The target is the molybdate transport system regulatory protein from Lachnospiraceae, or possibly a single domain of it.

Target sequence: MNYNYKVWLVNDDNVKFFGTGPMNLLKKTNELGSLNKAAQEMNMSYSKAFALIKKCENELSTKLLIRQVGGRDGGGSYITEEAKEFIQKYDDFNRRSNDAIKKIYNEIF

Starting binder, a nanobody: QVQLQESGGGLVQAGGSLRLSCAASGSLSDIDFVGWYRQAPGKQREFVAISYKEELIYAGSVKGRFTISRDNAKNTVYLQMNSLEPEDTAVYYCNVIIDDDEYWGQGTQVTVSA

A model of the two together, with the target as the first chain:
């Protein structure tokens, strides 16, 4: 027997704007240099990938992704320092939350 | 629930033009994301064009030849396809995103003969 959980961030209207999906998309975009390629690896449409990133940027009032001049296919994409910091915070939140939940799980079960 | 229906596909000779239409059952004025995709036989569905607010994004293979637009009064998204090539032969799909849900049309066949 084991457990699983999910955690995601919501705005003041309780609308989801960030979670493991957007985080992994940003990480893969930075690794591959292309949002489209990252979306393909995640079996996600380019439209969905773009919408997820724009939703995060709007809620955080900051840029998370920069596209270079020359378009997506020719210029590439990378994440901002703000995105790297936010990803680190979310990873830390996930890890520490899992540790706390694991402790509770072991006490109850 | 949004329903999408594409039209305007058909057979055209290389160098020709077609204009695809995608009629939406709901209001497009409340939809930030519209796009066009295509799928050739035996290939994965691929991105063609996206309209997000004021931003227009095109696949490299169609840039300069295709134009995405929309008419919110008619609840219709368009894809103007110029200088068509045999490699553009595919089923073309429109899509929209509403509240993180992705909606697709049924597709319209475009066939470009040499």
């Amino acid at each position: 027997m084991n457990y699983n959980y999910k955690v995601w961030l919501v705005n003041d209207d309780n609308v989801k704007f960030f979670g493991t999906g957007p985080m992994n998309l940003l990480k893969k975009t930075n690794e591959l240099g292309s949002l489209n390629k990252a979306a393909q690896e995640m079996n996600m449409s380019y439209s969905k990938a773009f919408a997820l990133i724009k939703k995060c940027e709007n809620e955080l009032s900051t840029k998370l992704l920069i596209r270079q001049v020359g378009g997506r296919d020719g210029g590439g994409s990378y994440i901002t320092e703000e995105a790297k910091e936010f990803i680190q915070k979310y990873d830390d939140f996930n890890r520490r939350s899992n540790d706390a939940i694991k402790k509770i799980y072991n006490e109850i079960f | 629930q949004v329903q999408l229906q594409e039209s305007g596909g058909g057979l055209v000779q290389a160098g020709g033009s077609l204009r695809l239409s995608c009629a939406a059952s709901g209001s497009l004025s409340d939809i930030d994301f519209v796009g066009w995709y295509r799928q050739a036989p035996g290939k994965q569905r691929e991105f063609v064009a996206i309209s997000y607010k004021e931003e227009l994004i095109y696949a490299g293979s169609v840039k300069g030849r295709f134009t995405i637009s929309r008419d919110n009064a008619k609840n219709t998204v368009y894809l103007q396809m110029n200088s068509l090539e045999p490699e553009d032969t595919a089923v073309y799909y429109c899509n929209v995103i509403i509240d993180d849900d992705e909606y697709w049309g049924q597709g319209t066949q475009v066939t470009v003969s040499a």

None of the binders described here was made or tested in a laboratory; their structures, their contacts and their effects on binding are all computed.

The first mutant carried V34A, a swap in CDR1, the first of the nanobody's three variable loops. (Residues are numbered sequentially along each chain.) Val34 had no steady contact with the target in the starting design, so the swap trimmed a greasy side chain that was not touching the other protein. The mutant is expected to be a stronger binder than the start, and Ala34 was carried forward. Ala34 makes no steady target contact either. The one change at the interface was elsewhere: the binder's Trp104 now packed against the target's Ser45. Any benefit is therefore probably indirect, perhaps because the smaller side chain lets its neighbors settle differently.

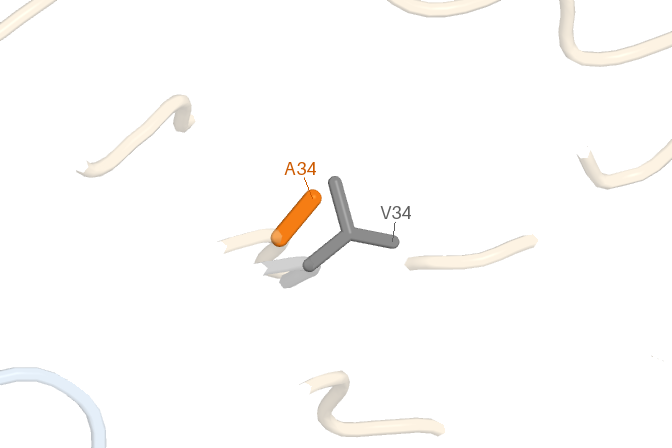
V34A in close-up, with the old side chain gray and the new one orange; the target, blue in these views, has no residue close enough to be drawn. In every panel, a dashed line is a polar contact in that particular model; the text goes by what most predictions agree on, which may be fewer bonds.

The next mutant tested N95L in CDR3. In the best design so far, the binder's Asn95 formed a hydrogen bond with the target's Ser47. Leucine is similar in size but purely greasy. The swap is predicted to be strongly deleterious, so Asn95 stayed. The model could not place the mutant on the target with any confidence, so no new contacts can be read. A likely reason is that leucine's side chain cannot form hydrogen bonds, which leaves the polar Ser47 without its partner.

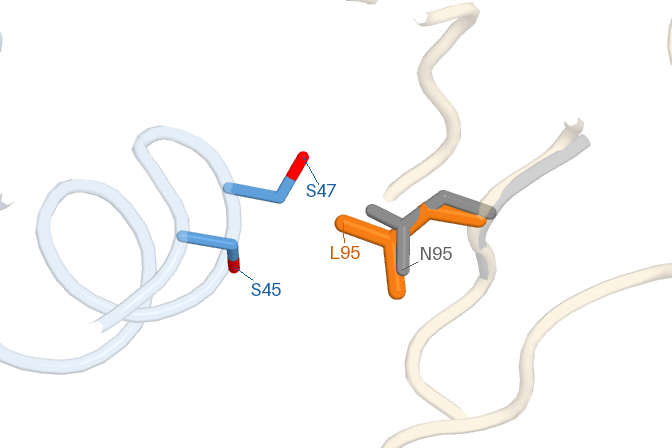
N95L laid onto the earlier design's pose, near the target's Ser45 and Ser47.

I97V came next, also in CDR3. Ile97 packed against the target's Ser47, and valine keeps the same greasy character with one carbon fewer. This mutant underperforms the best design so far in silico, and Ile97 was kept. Val97 still touched Ser47 and even reached the target's Ala51, but the binder's Tyr52 lost its hydrogen bond to the target's Asn58. The shorter side chain may fill its place less well, though the contacts at position 97 itself do not show a loss.

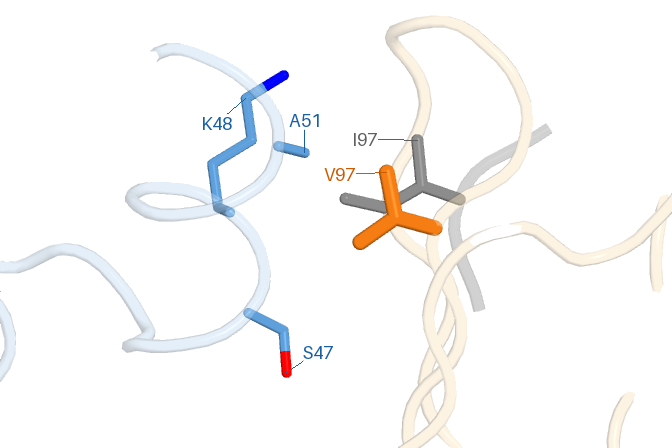
I97V in close-up, with the target's Ser47, Lys48 and Ala51.

The following mutant combined three swaps, Y52S + Y58E + D101E. Tyr52, in CDR2, packed against the target's Lys54 and made a hydrogen bond to its Asn58. Tyr58, also in CDR2, and Asp101, in CDR3, had no steady target contact. Together the swaps are predicted to be beneficial, and all three joined the best design so far. Ser52 gave up both of tyrosine's contacts and packed against the target's Phe50 instead, while Glu58 and Glu101 still touched nothing steadily. Around them, the binder's Phe47 reached the target's Asn36, Ile50 reached Phe50 and Ile57 reached Tyr46. Replacing a large aromatic residue with a small one may have let these neighbors move closer, but the three swaps were never separated, so none can claim the gain.

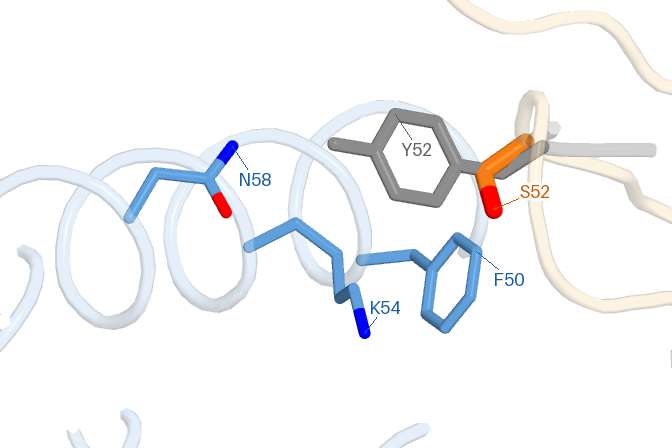
Y52S in close-up, with the target's Phe50, Lys54 and Asn58.

I57Q turned to the far end of CDR2. Ile57 packed against three target residues: Tyr46, Phe50 and Arg67. Glutamine is about as long but polar. The mutant is expected to be a weaker binder, and Ile57 remained. Gln57 made a hydrogen bond to Tyr46 and still packed on Phe50, but its contact with Arg67 was gone. Elsewhere, Ile50 gained Ser47, while Phe47 lost Asn36 and Ser52 lost Phe50. One new hydrogen bond apparently did not repay the loss of a greasy side chain lying against a partly aromatic surface.

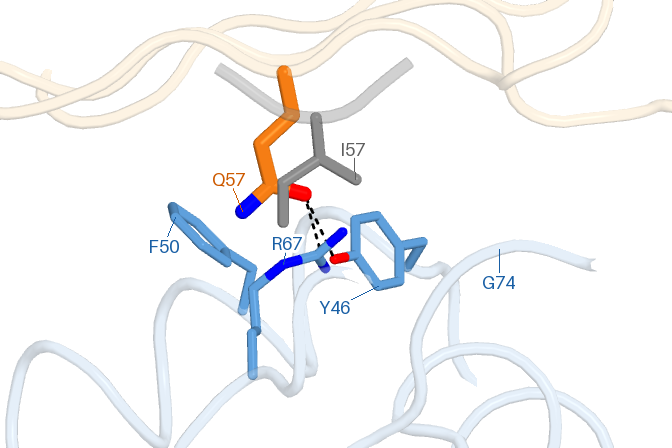
I57Q in close-up, with the target's Tyr46, Phe50, Arg67 and Gly74.

E54Q, still in CDR2, removed a negative charge while keeping nearly the same shape. The binder's Glu54 had no steady contact with the target. The swap is predicted to be neutral, and the best design so far kept its glutamate. Gln54 made no steady contact either. The target does have a lysine nearby, also numbered 54, but the model shows no lasting pairing with it, which fits the charge at this position mattering little.

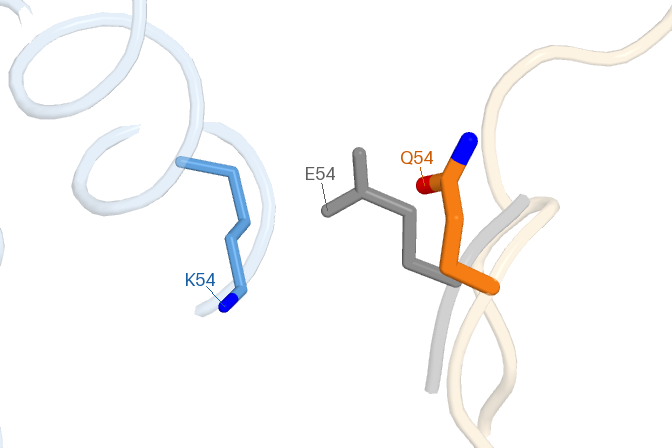
E54Q in close-up, with the target's Lys54.

I57E returned to the position where glutamine had been tried. Ile57 still packed against the target's Tyr46, Phe50 and Arg67, and glutamate brought a negative charge close to that positively charged arginine. Even so, the swap is predicted to be harmful, and Ile57 stayed again. Glu57 did form a salt bridge with Arg67, along with a hydrogen bond to Tyr46, and it kept packing on both residues, but it lost Phe50. As with glutamine, the polar contacts seem not to make up for the missing greasy side chain. A new salt bridge is no guarantee of a better interface.

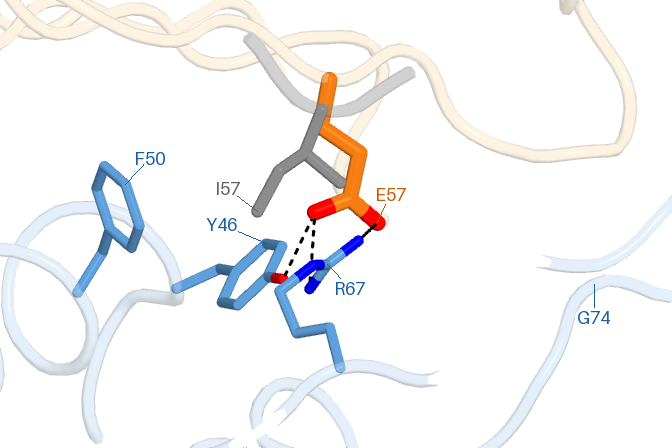
I57E in close-up, with the target's Tyr46, Phe50, Arg67 and Gly74.

I50K moved to the start of CDR2. Ile50 packed against the target's Tyr46 and Phe50, two aromatic residues. Lysine is longer and carries a positive charge. This mutant underperforms by a wide margin in silico, and Ile50 was retained. No trustworthy placement on the target came out of the model, so the fate of those two contacts is unknown. The likely problem is a charged group, which prefers water, being put where a greasy side chain had been resting on aromatic rings.

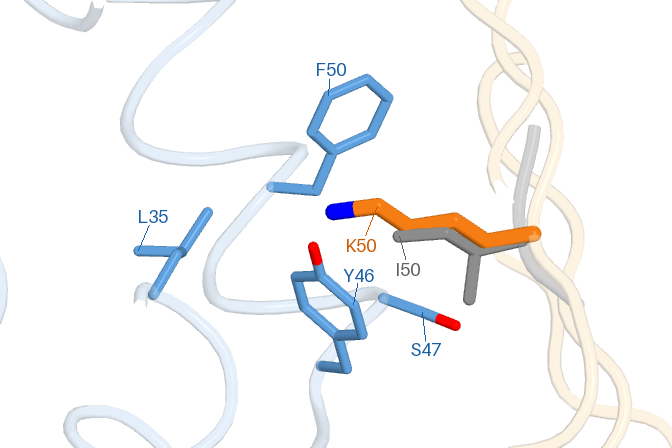
I50K laid onto the earlier design's pose, near the target's Leu35, Tyr46, Ser47 and Phe50.

Another triple mutant followed: I50L + E55L + I97E. Ile50 packed on the target's Tyr46 and Phe50. Glu55, in CDR2, packed on Phe50 and formed salt bridges with the target's Lys54 and Arg67. Ile97 packed on Ser47 and Lys48. The combination is expected to be a far weaker binder, and none of it was kept. The predicted complex was too uncertain to show what the new residues would touch. Losing the negative charge at position 55, opposite two positive ones, is a plausible part of the damage, but with three swaps made together the blame cannot be divided.

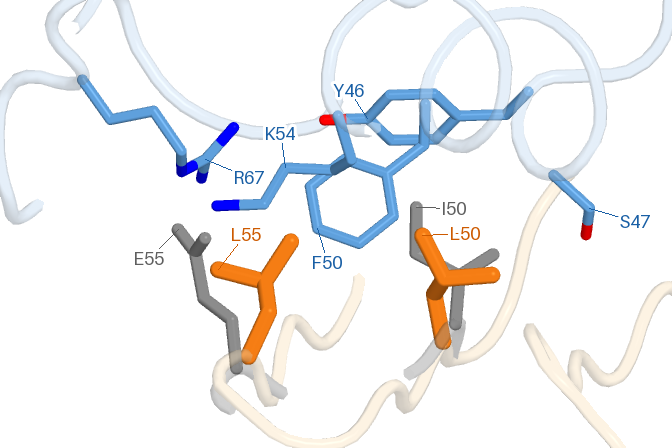
I50L and E55L laid onto the earlier design's pose, near the target's Tyr46, Ser47, Phe50, Lys54 and Arg67.

I50T tested position 50 alone once more. The isoleucine was still packed on the target's Tyr46 and Phe50, and threonine is smaller, uncharged and partly polar. The swap is predicted to be highly deleterious, so the isoleucine stayed. Again the modelled complex was not reliable enough to read contacts from. Since threonine carries no charge, charge alone cannot explain the failures here. Lysine and threonine share a loss of greasy character, and that is the simpler inference.

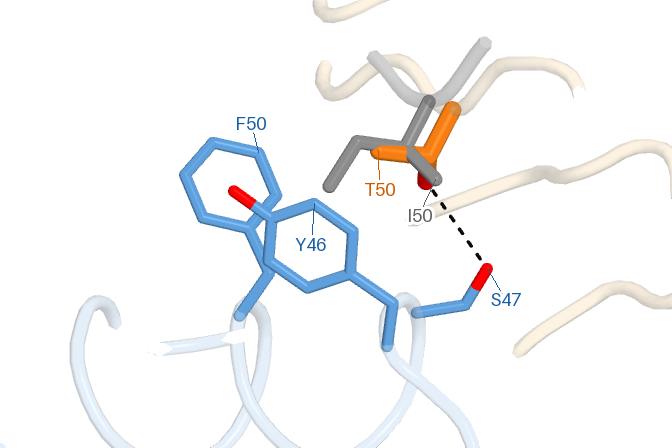
I50T in close-up, with the target's Tyr46, Ser47 and Phe50.

F33G went back to CDR1. Phe33 packed against the target's Phe50, Ala51 and Lys54, and glycine has no side chain to replace it. The mutant outperforms the best design so far in silico, and Gly33 was carried forward. Gly33 only grazed Ala51. Nearby, Ile50 gained Ser47, while Ser52 and Glu55 both came to pack on Lys54. There were losses too: Phe47 let go of Asn36, Ile57 of Tyr46, and Glu55 of its salt bridge with Arg67. Removing the bulky ring may give the CDR2 residues better access to Lys54, but such a mixed balance does not fully explain the gain.

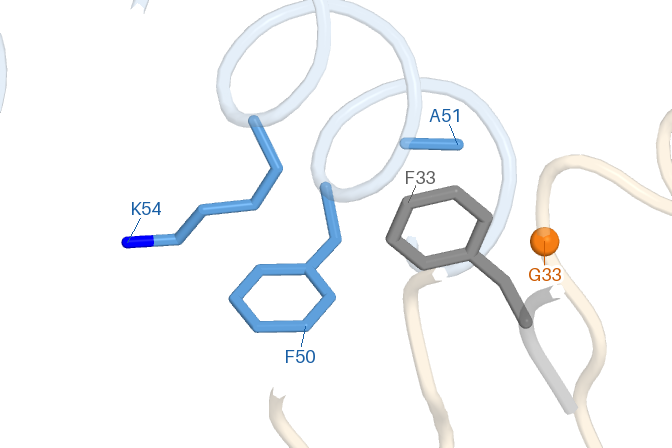
F33G in close-up, with the target's Phe50, Ala51 and Lys54.

G35S lay two residues further along CDR1. Gly35 made only slight contact with the target's Ser47, and serine adds a small polar side chain. This swap is predicted to be very harmful, and Gly35 was kept. Ser35 did gain a hydrogen bond to Ser47. Meanwhile the binder's Glu102 lost its hydrogen bond to the backbone of Ser45 and its packing on Lys48, and Trp104 lost Ser45. Even a small side chain may be too much here, disturbing neighbors whose contacts appear to matter more than the one gained.

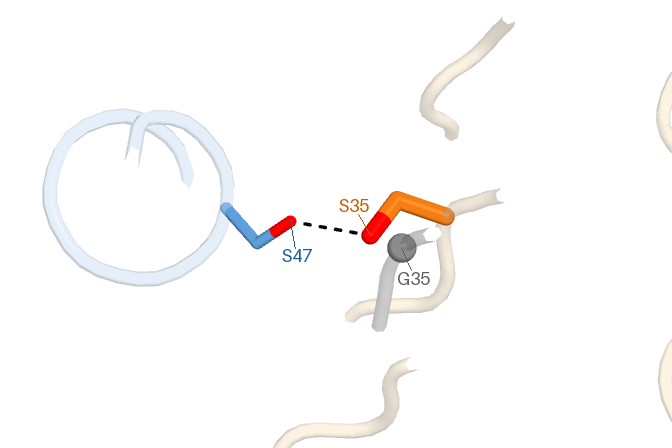
G35S in close-up, with the target's Ser47.

L28I, near the start of CDR1, exchanged one greasy side chain for another of the same size but different branching. Leu28 had no steady contact with the target. The swap is predicted to be harmless but no improvement, and the best design so far was left unchanged. Ile28 did not touch the target steadily either. With so similar a side chain, away from the interface, little difference would be expected.

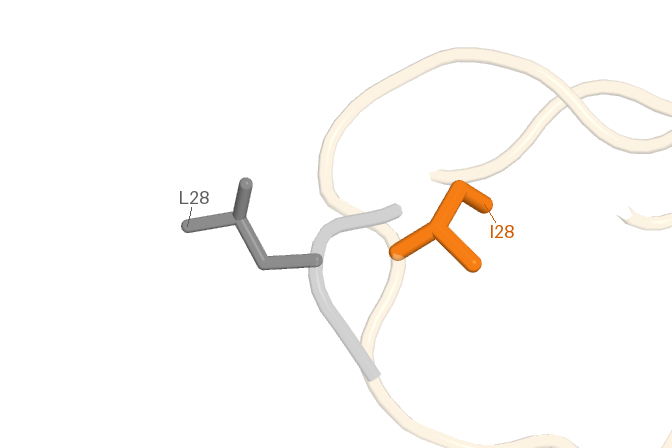
L28I in close-up; no target residue is close enough to be drawn.

E102I replaced a charged residue in CDR3 with a greasy one. Glu102 made hydrogen bonds to both the side chain and the backbone of the target's Ser45, and packed on Ser45 and Lys48. The mutant is expected to be a much weaker binder, and Glu102 remained. No dependable pose was found for it. Isoleucine's side chain can neither form those hydrogen bonds nor offer a negative charge near the positively charged Lys48, which probably accounts for much of the loss.

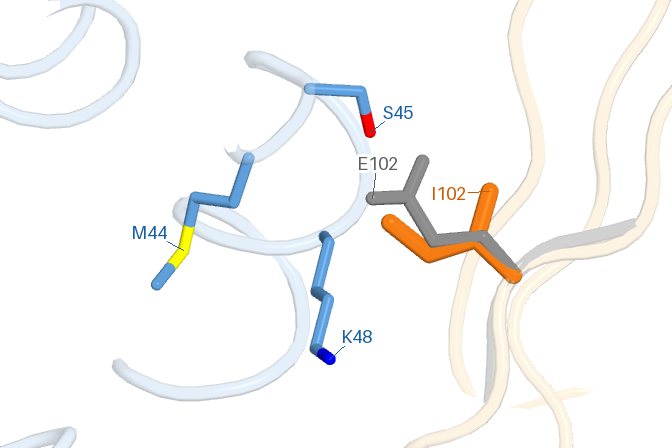
E102I laid onto the earlier design's pose, near the target's Met44, Ser45 and Lys48.

The next mutant again joined three swaps, S52E + L56W + I97D. Ser52 packed on the target's Phe50 and Lys54, Leu56 (CDR2) just reached Phe50, and Ile97 packed on Ser47 and Lys48. Taken together, the swaps are predicted to be severely deleterious, and all were dropped. The model gave no reliable view of the new contacts. Aspartate at position 97 replaces a greasy side chain with a short, charged one, which may have hurt, but the design does not show how much each swap contributed.

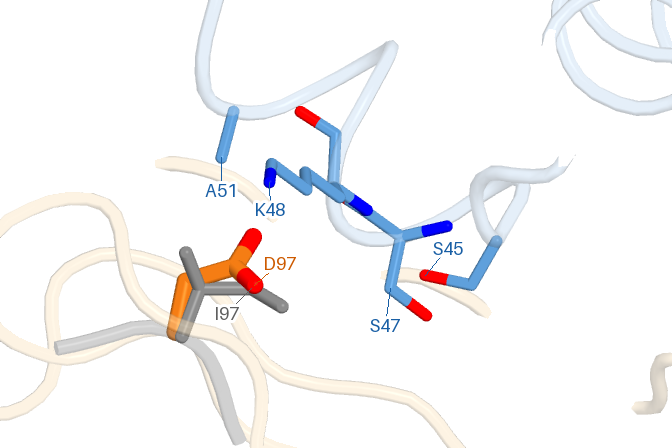
I97D laid onto the earlier design's pose, near the target's Ser45, Ser47, Lys48 and Ala51.

S51A, in CDR2, removed a single hydroxyl group. Ser51 made only marginal contact with the target's Phe50. The swap is predicted to be neutral, and the serine was kept. Ala51 had the same marginal contact with Phe50. The hydroxyl made no hydrogen bond to the target in the model, so losing it would be expected to cost little.

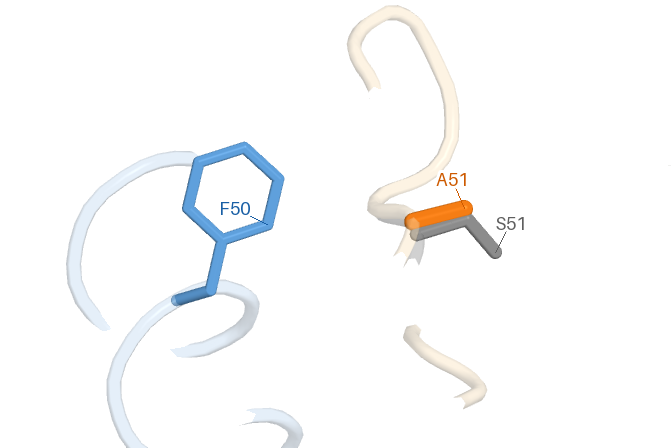
S51A in close-up, with the target's Phe50.

G33H put a ring back at position 33 of CDR1, this time a more polar one. Gly33 was only grazing the target's Ala51. The mutant underperforms in silico, and Gly33 was retained. His33 packed on both Phe50 and Ala51, and Phe47 and Ile57 recovered their contacts with Asn36 and Tyr46. In exchange, Ser52 lost Phe50 and Lys54, and Glu55 lost its packing on Lys54. Phenylalanine and histidine both touch more of the target than glycine does, yet both are predicted to bind less well, perhaps because a ring here crowds the CDR2 residues.

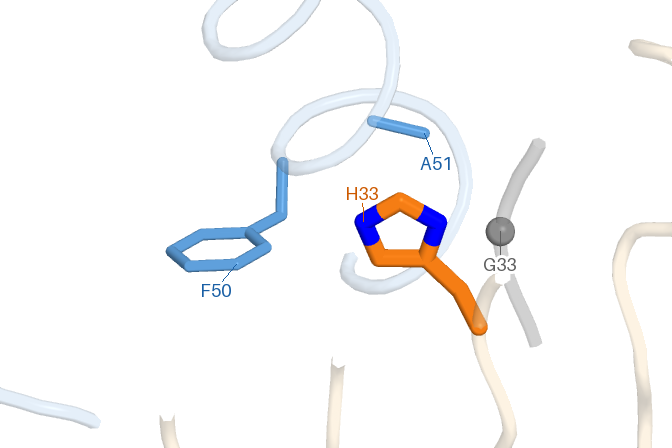
G33H in close-up, with the target's Phe50 and Ala51.

The overall best design is therefore the starting nanobody with V34A, Y52S, Y58E, D101E and F33G. It is predicted to bind far better than the start, though its modelled interface is held with only moderate confidence.

Final sequence: QVQLQESGGGLVQAGGSLRLSCAASGSLSDIDGAGWYRQAPGKQREFVAISSKEELIEAGSVKGRFTISRDNAKNTVYLQMNSLEPEDTAVYYCNVIIDDEEYWGQGTQVTVSA

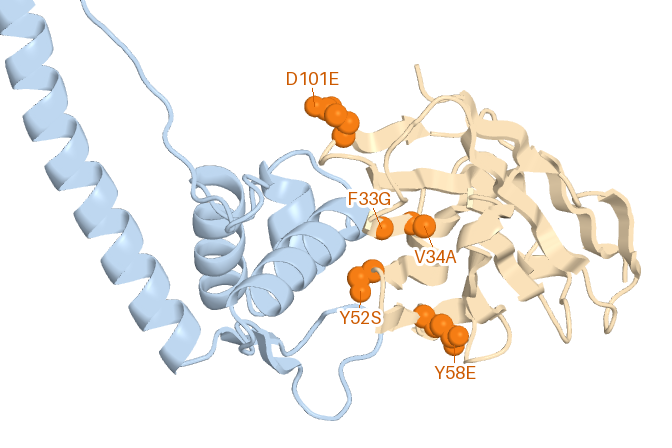
The whole final complex, with the target pale blue, the binder pale orange, and the side chains that differ from the start shown as orange spheres.

What the predictions favor for this target is a greasy center edged with well-placed polar and charged groups. At position 50, isoleucine rests on the target's Tyr46, Ser47 and Phe50, and neither lysine nor threonine could stand in for it. At position 57, isoleucine is preferred to glutamine or glutamate, even when these make new polar contacts. At position 97, isoleucine beat valine modestly; acidic residues appeared there only in failed combinations, so the case against them is suggestive.

Around that center, Asn95 should keep its hydrogen bond to Ser47, and Glu102 its hydrogen bonds to Ser45. The target also offers positive charges to acidic residues: in the final model, Glu55 pairs with Lys54 and Lys63, and Asp100 with Lys55. Glu55 was changed only alongside other swaps and Asp100 never was, so their importance is inferred from their contacts. Glu55 also sits near the target's Glu57, a like charge that may offset some of its benefit. Tyr37, which hydrogen-bonds to Tyr46 and Ser47, was not tested either.

Small residues are favored where the loops crowd together: glycine at 33 and 35, and perhaps serine at 52, which arrived with two other swaps. What to avoid is bulk at 33 or 35, polar or charged replacements for the isoleucines at 50 and 57, and greasy replacements for Asn95 or Glu102. Positions 28, 51 and 54 tolerated the conservative swaps tried, so they promise little either way. The broader lesson is that an added contact helps only if it does not cost better ones nearby.